Minibinder design against Importin-4

The target is Importin-4, a nuclear import receptor, from Clupeocephala; the sequence used may be a single domain of it. The site considered here is a stretch of helices and loops in the latter part of that sequence.

Target sequence: MTEELELILSQLTQPDNAVIQQATVQLKQAFKDPAIIPALCAVMSGSQNPQIRQSAAVMLRLRVKKHWKKINPNDRESLKTVVLQAFMQETEHTVQHSLSQLCAMMVKHETPDRWPDLLQLLNQATKSSNPHDRQVGLCC

Starting binder, a 69-residue minibinder: PLKKLEMLHELFKNIIKAAEDIYKKRKDKDDDDDDDDDDKDYKDFIKLLKELKKNLKKMIKEEKKEKKD

Here is the predicted structure of the unmutated complex.
């Protein structure tokens, strides 16, 4: 699933409209499978191509916006973990921006007490006044 | 370090906006899904985030001053 998804997403970046249209059809079929959510998470955090990481983040955000309650609870919990990990390790600004927007969309559906890892990250990021301590806490 | 601080600042801005949008929406609907605990959680969260963002802005200013040396 993940390897097929990465191929489909790479085809969406091609300048050929026929290739894009074919990839779009394949992507719609892939979204019928509930495994699409963990596959998008794997691509978002693991792809070597920043355009593909960004595409995965955008697609997850749209799924969260429209279908949060239809995502099974285990995948919702995994998404909470993966999005924070991906955000902290990400180096490309456009991907960082898309990941932050995914986080914000999830906050609209999830009360803060149900996402304690987010609260911990935000507290840890701002508690240190020492740049060395902050850098150690952010680099993993 | 400055890049990481600016990245975190953007995250805080987006999360604060999302939380404010939800808090305002719940206040305007006035008890459709009424759960006072949820409203308090978002209000307390926004207050915490604004304080942390203020501290983050201060850290960013301090890093920029060190570069000017």
């Amino acid at each position: 699933m993940t390897e097929e998804l990465e191929l489909i997403l790479s085809q969406l970046t091609q300048p050929d409209n026929a290739v894009i249209q074919q990839a779009t059809v394949q992507l719609k079929q892939a979204f019928k499978d509930p495994a699409i959510i963990p596959a998008l998470c794997a691509v978002m955090s693991g792809s070597q191509n920043p355009q593909i990481r960004q595409s995965a983040a955008v697609m997850l955000r749209l799924r969260v916006k429209k279908h949060w309650k239809k995502i099974n609870p285990n995948d919702r919990e995994s998404l909470k973990t993966v999005v924070l990990q991906a955000f902290m390790q990400e180096t490309e600004h456009t991907v960082q921006h898309s990941l932050s927007q995914l986080c914000a969309m999830m906050v609209k559906h999830e009360t803060p007490d149900r996402w304690p890892d987010l609260l911990q990250l935000l507290n840890q990021a701002t508690k240190s006044s020492n740049p060395h301590d902050r850098q150690v806490g952010l680099c993993c | 370090p400055l890049k990481k601080l600016e990245m975190l600042h953007e995250l805080f801005k987006n999360i604060i906006k999302a939380a404010e949008d939800i808090y305002k929406k719940r206040k305007d609907k006035d008890d459709d899904d009424d759960d006072d605990d949820d409203d308090k959680d978002y209000k307390d969260f926004i207050k915490l985030l604004k304080e942390l963002k203020k501290n983050l802005k201060k850290m960013i200013k301090e890093e920029k001053k060190e570069k000017k040396d």

All structures and effects on binding described here come from computation, and none has been measured. Each variant is compared with the parent, meaning the best design up to that point. The starting binder has no reliably modelled position on the target.

1. L8F/N55K is predicted to be helpful and becomes the parent. The binder now takes a defined position, with Phe8 in its first helix lying against the target's Phe87, Met88, Leu121 and Ala125. Lys55, in the second helix, makes no lasting contact. An aromatic ring in this hydrophobic patch is the likelier cause, though the changes are not tested separately.

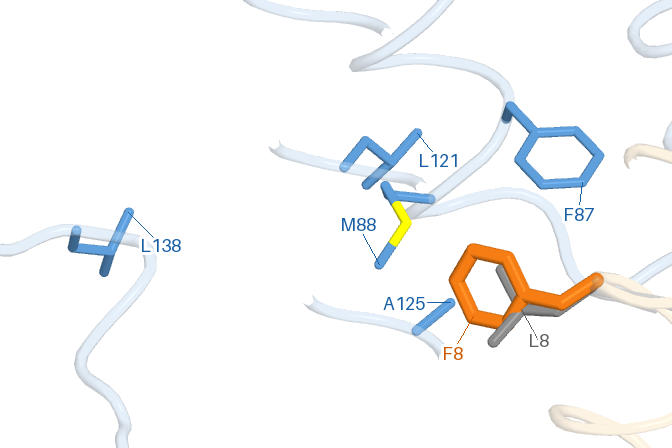
L8F beside target Phe87, Met88, Leu121 and Ala125, with the old side chain gray, the new one orange and target residues blue. Each close-up shows one of several predicted models, with close polar atoms joined by dashes; only those that persist from model to model count as bonds in the text.

2. For N14Q/Y42F/F45Y, the prediction is harmful. Gln14 touches target Ser100 without the hydrogen bond that Asn14 makes. Phe42 keeps target Pro112 but loses Tyr42's packing on Val107 and Thr111 and its hydrogen bond to the Val107 backbone. Tyr45 loses target Leu122. Any of these losses could contribute.

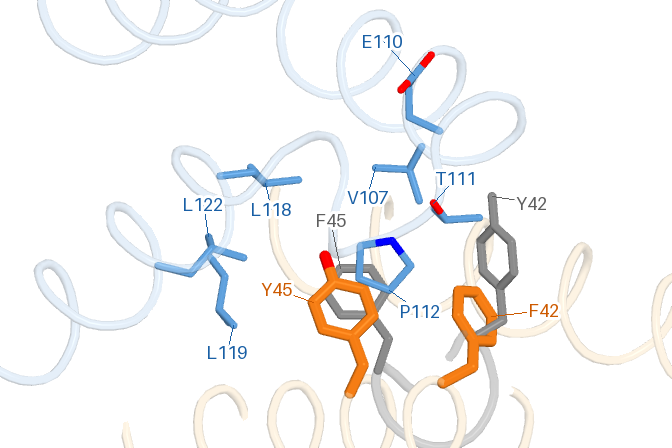
F45Y and Y42F with target Val107, Thr111, Pro112, Leu119 and Leu122.

3. A18G/D21R/D41S is predicted to be very harmful, leaving no dependable binding position. In the parent, Ala18 rests on target Ala104 and Lys108, Asp21 grazes Lys108, and Asp41 lies near the like-charged Asp113. Glycine may weaken the helix and Arg21 may repel Lys108, but their effects cannot be separated.

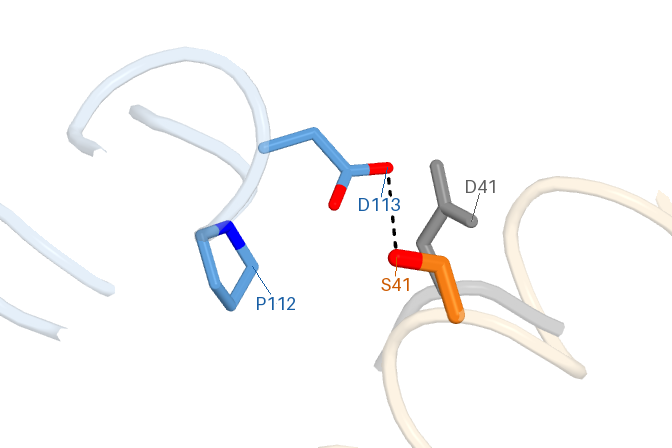
D41S near target Pro112 and Asp113.

4. L49F, in the second helix, comes out as harmful in the prediction. Leu49 only brushes target Leu122, whereas Phe49 packs against both Leu119 and Leu122. However, binder Phe45, Leu52 and Met59 lose contact with target Leu122, Asn123 and Ser128, respectively. The larger ring may gain its contacts by displacing the rest of the helix.

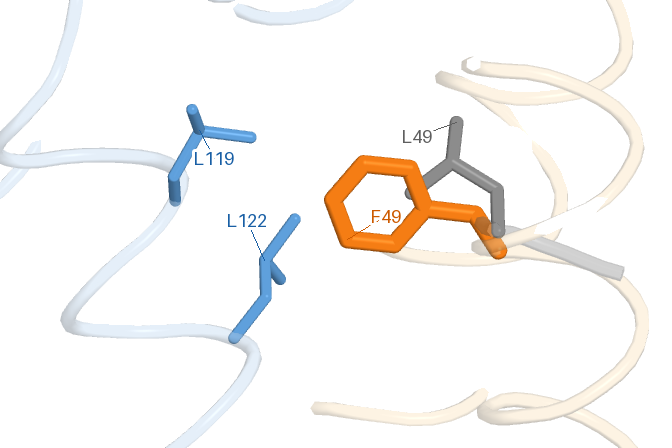
L49F next to target Leu119 and Leu122.

5. E10Y/M59R is predicted to be helpful and is carried forward. Glu10 touches and hydrogen-bonds to target His97; Tyr10 lies against His97 and Ser100 and bonds to Gln101. Arg59 keeps Met59's packing on target Thr126 and Ser128, adding hydrogen bonds to Ser129 and the Thr126 backbone. Both plausibly suit these polar edges, although binder Asn14 loses its bond to Ser100 and Phe45 loses packing.

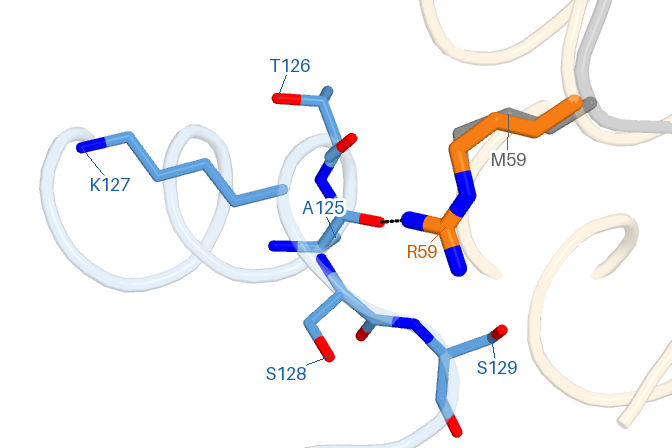
M59R beside target Thr126, Ser128 and Ser129.

6. The prediction for F8K is strongly harmful. The ring that covers target Phe87, Met88, Leu121 and Ala125 is gone, and the binder no longer settles reliably on the target. Burying a charge in this patch is probably costly, which supports a role for Phe8 as an anchor.

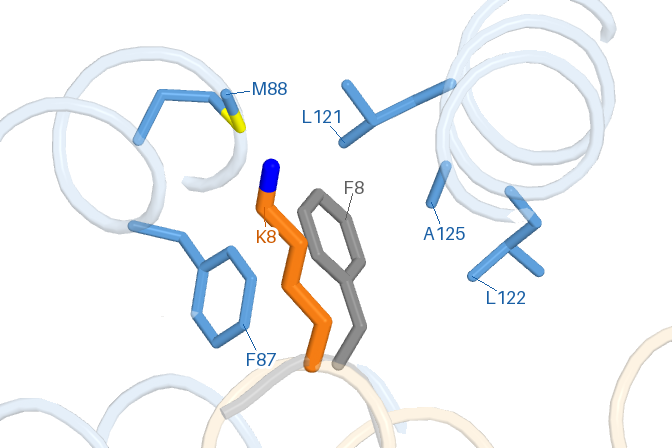
F8K, with the variant laid onto the parent's pose, near target Phe87, Met88, Leu121 and Ala125.

7. D39V is predicted to be helpful and joins the parent. Neither aspartate nor valine at this second-helix position touches the target consistently, so contacts do not explain the gain. Removing a charge from the binder's very acidic middle might ease internal repulsion.

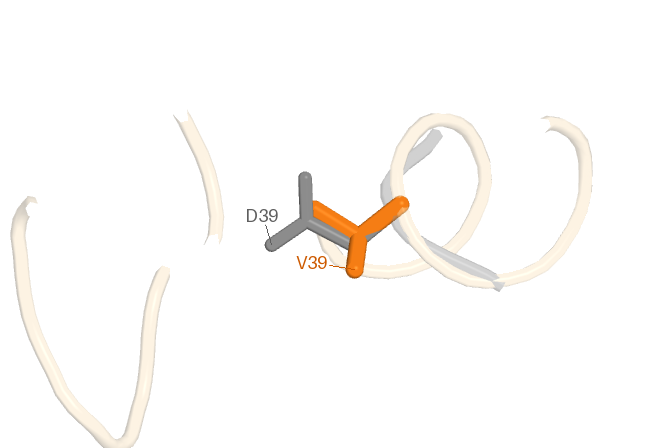
D39V, with no target residue close enough to be drawn.

8. D41R is also kept, as it is predicted to be helpful. Asp41 places a negative charge near target Asp113, while Arg41 packs against that residue and forms a salt bridge with it. Turning repulsion into attraction is the likely explanation.

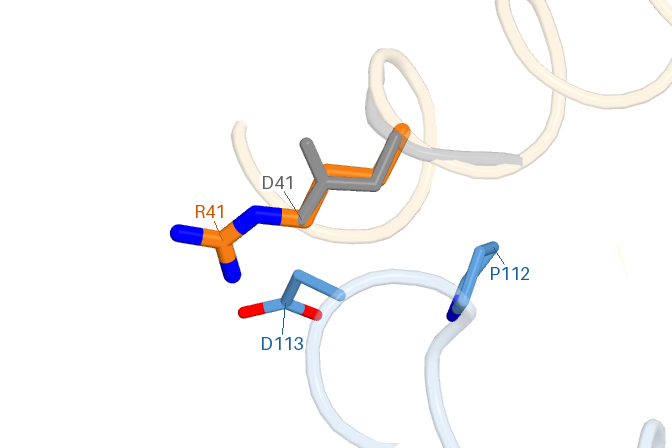
D41R with target Pro112 and Asp113.

9. With F12A/Y42F, the predicted effect is harmful. Ala12 still reaches target Leu122 but not Thr126, which Phe12 also covers. Phe42 again keeps only Pro112, giving up the hydrogen bond to the target's Val107 backbone. New contacts elsewhere, including with target Leu119, do not compensate. The tyrosine hydroxyl looks useful, but Y42F is never tested alone.

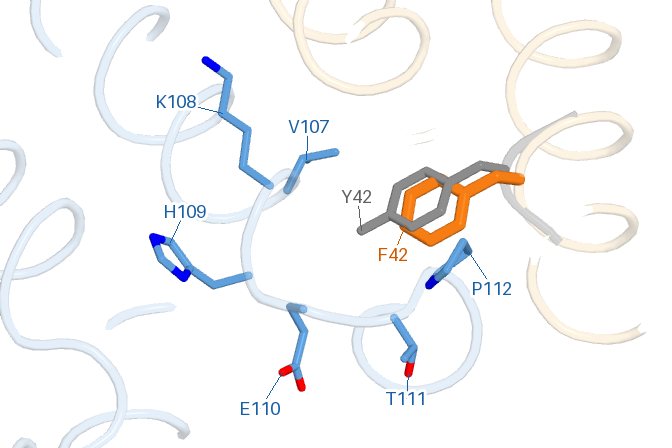
Y42F near target Val107, Thr111 and Pro112.

10. L11I is predicted to be harmful. Leu11, in the first helix, fits among target Phe87, Ser100, Cys103 and Leu122; isoleucine retains all but Leu122. It has the same size but branches nearer the backbone, suggesting that shape matters in this pocket.

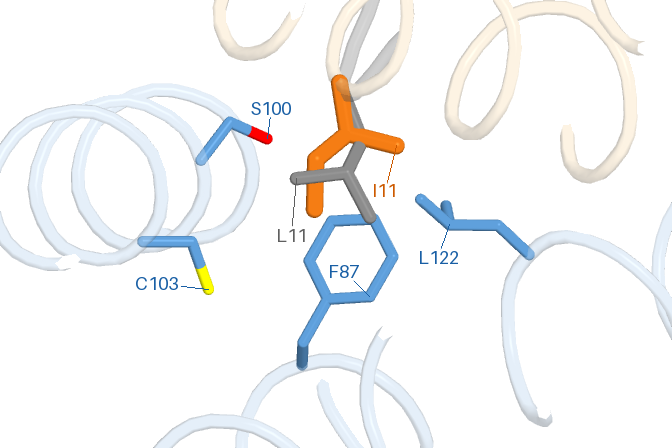
L11I among target Phe87, Ser100, Cys103 and Leu122.

11. L11Y proves very harmful in the model. Tyrosine likewise keeps target Phe87, Ser100 and Cys103 and loses Leu122. Nearby contacts rearrange: binder Tyr10 and Asn14 gain hydrogen bonds, and Ile15 shifts from target Val107 to Cys103. The bulky ring and its hydroxyl probably fit the pocket poorly.

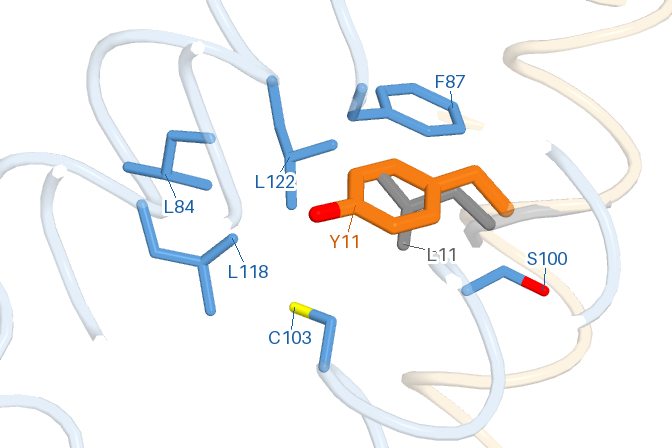
L11Y among target Phe87, Ser100, Cys103 and Leu122.

12. For L5F, near the start of the first helix, the model predicts a harmful effect. Leucine and phenylalanine both just skim target Ala125. Binder Ile15 and Phe45 gain packing while Leu48 loses target Leu119, so the contacts offer no clear explanation.

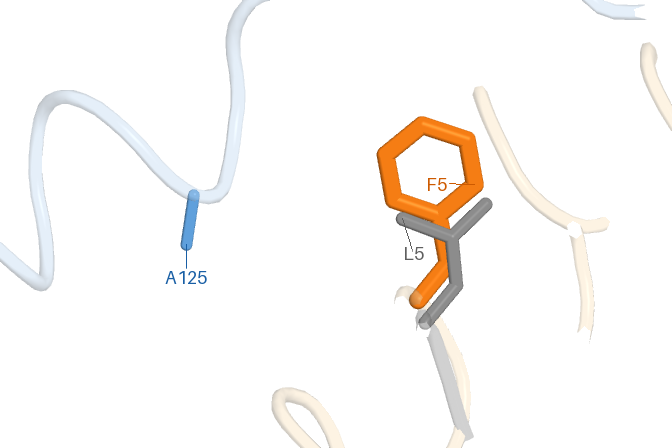
L5F near target Ala125.

13. F8Y is predicted to be harmless but brings no gain, so Phe8 stays. Tyr8 keeps target Phe87, Leu121 and Ala125 while losing Met88, and binder Lys55 loses a contact with Thr126. Retaining the aromatic ring appears to be enough here.

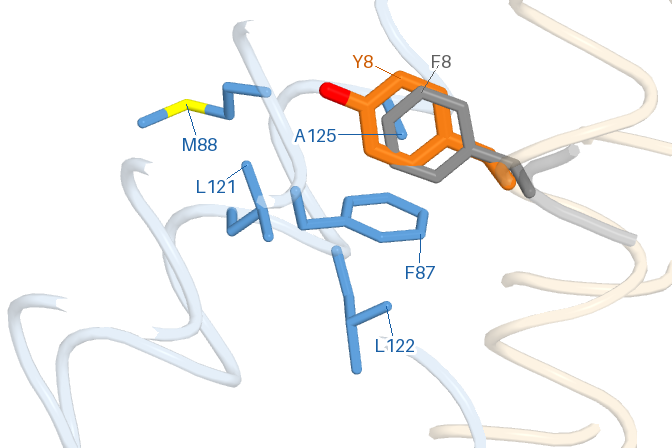
F8Y beside target Phe87, Met88, Leu121 and Ala125.

14. L11Y/A19P/D21Q is predicted to be severely harmful, with no trustworthy placement of the binder. L11Y is already very harmful alone. In addition, proline may disrupt the first helix where Ala19 lightly touches target Val107, and glutamine cannot keep the salt bridge Asp21 now forms with Lys108. What these additions cost is unknown.

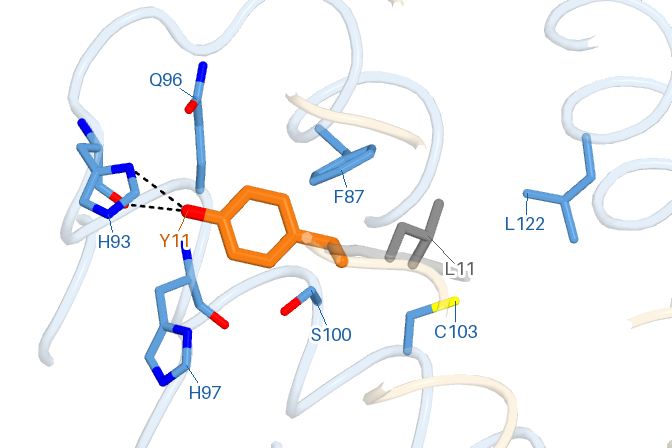
L11Y with target Phe87, Ser100, Cys103 and Leu122.

15. The predicted effect of I22Y is harmful. Ile22, late in the first helix, packs against target Lys108, which Tyr22 hardly reaches. The large ring may be awkward to accommodate here, though the contacts do not establish this.

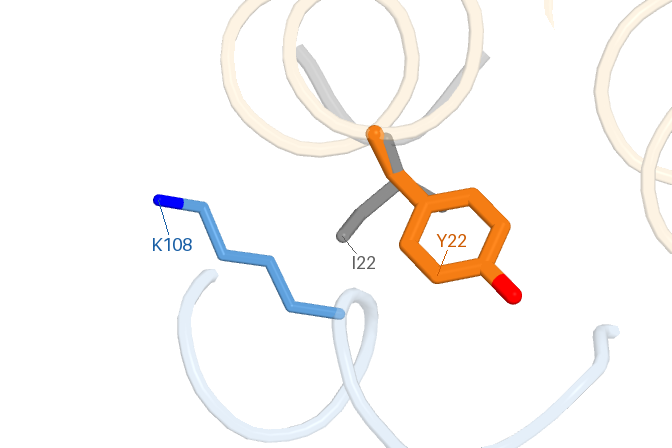
I22Y next to target Lys108.

16. N14V/I22A/E66R is predicted to be helpful and becomes the parent. Asn14 by now only grazes target Ser100, Gln101 and Ala104, whereas Val14 packs on Ser100 and Ala104. Ala22 largely gives up Lys108, so losing that contact may not be what hurts I22Y. Neither Glu66 nor Arg66 makes steady target contact. Valine's closer fit is a plausible cause, but it is not isolated.

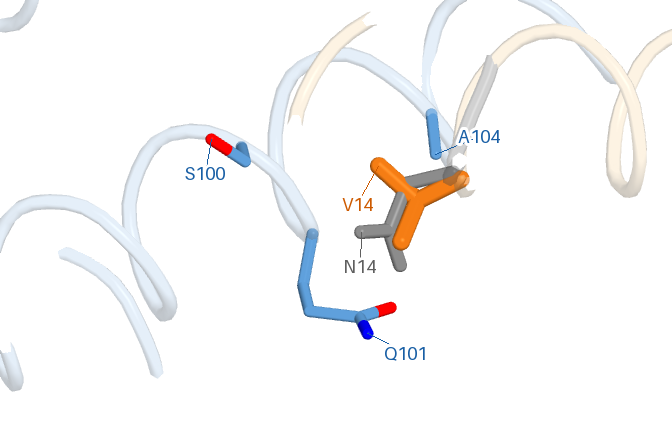
N14V beside target Ser100, Gln101 and Ala104.

17. A18V/R59L is predicted to be harmful. Val18 touches target Ala104 and Lys108 as alanine does, but binder Asp21 loses its salt bridge to Lys108. Leu59 keeps target Thr126 but cannot make the hydrogen bonds that Arg59 now forms to the Ala125 and Lys127 backbone. Binder Arg41 and Tyr42 also lose Pro112. Crowding at position 18, lost bonds at 59, or both may be responsible.

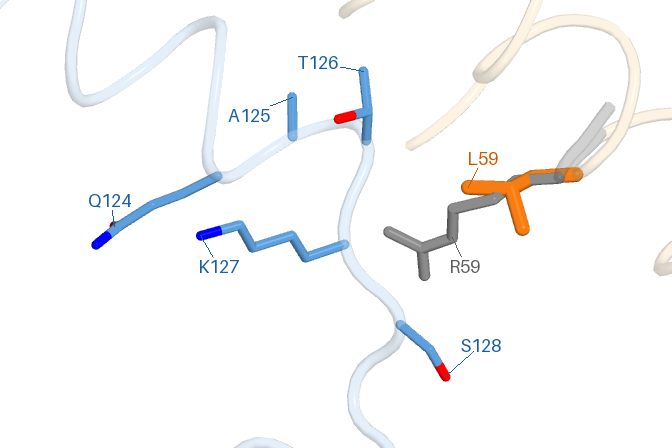
R59L near target Ala125, Thr126 and Lys127.

The best design is variant 16, which carries L8F/E10Y/N14V/I22A/D39V/D41R/N55K/M59R/E66R. It is predicted to be far better than the start and has a confidently modelled interface.

Final binder: PLKKLEMFHYLFKVIIKAAEDAYKKRKDKDDDDDDDDDVKRYKDFIKLLKELKKKLKKRIKEEKKRKKD

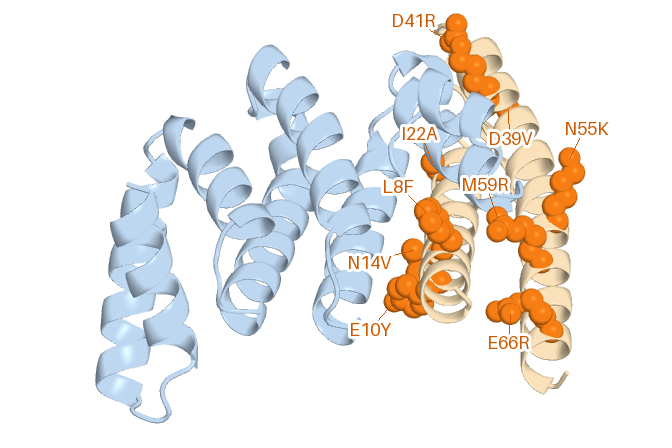
The whole final complex, with the target pale blue, the binder pale orange and side chains that differ from the start as orange spheres.

The predictions favor a hydrophobic core built on the binder's first helix. Position 8 wants an aromatic ring, phenylalanine or tyrosine, against target Phe87, Leu121 and Ala125. Position 11 wants leucine, which spans the pocket from target Phe87 to Leu122. Binder Phe12, Val14, Ile15 and Ala18 extend this surface, with small side chains facing target Ala104, although none is tested alone.

Around that core, the predictions favor complementary charges and hydrogen bonds. The clearest case is Arg41 opposite target Asp113. Less direct evidence supports Asp21 opposite target Lys108, Tyr10 reaching Gln101, and Tyr42 and Arg59 bonding to exposed target backbone. Valine is preferred to aspartate at 39, despite making no steady contact.

The modelled results argue against lysine at 8, isoleucine or tyrosine at 11, a negative charge at 41, and larger aromatic replacements at 5, 22 and 49. Glycine and proline in the first helix are also suspect, though they appear only alongside other changes.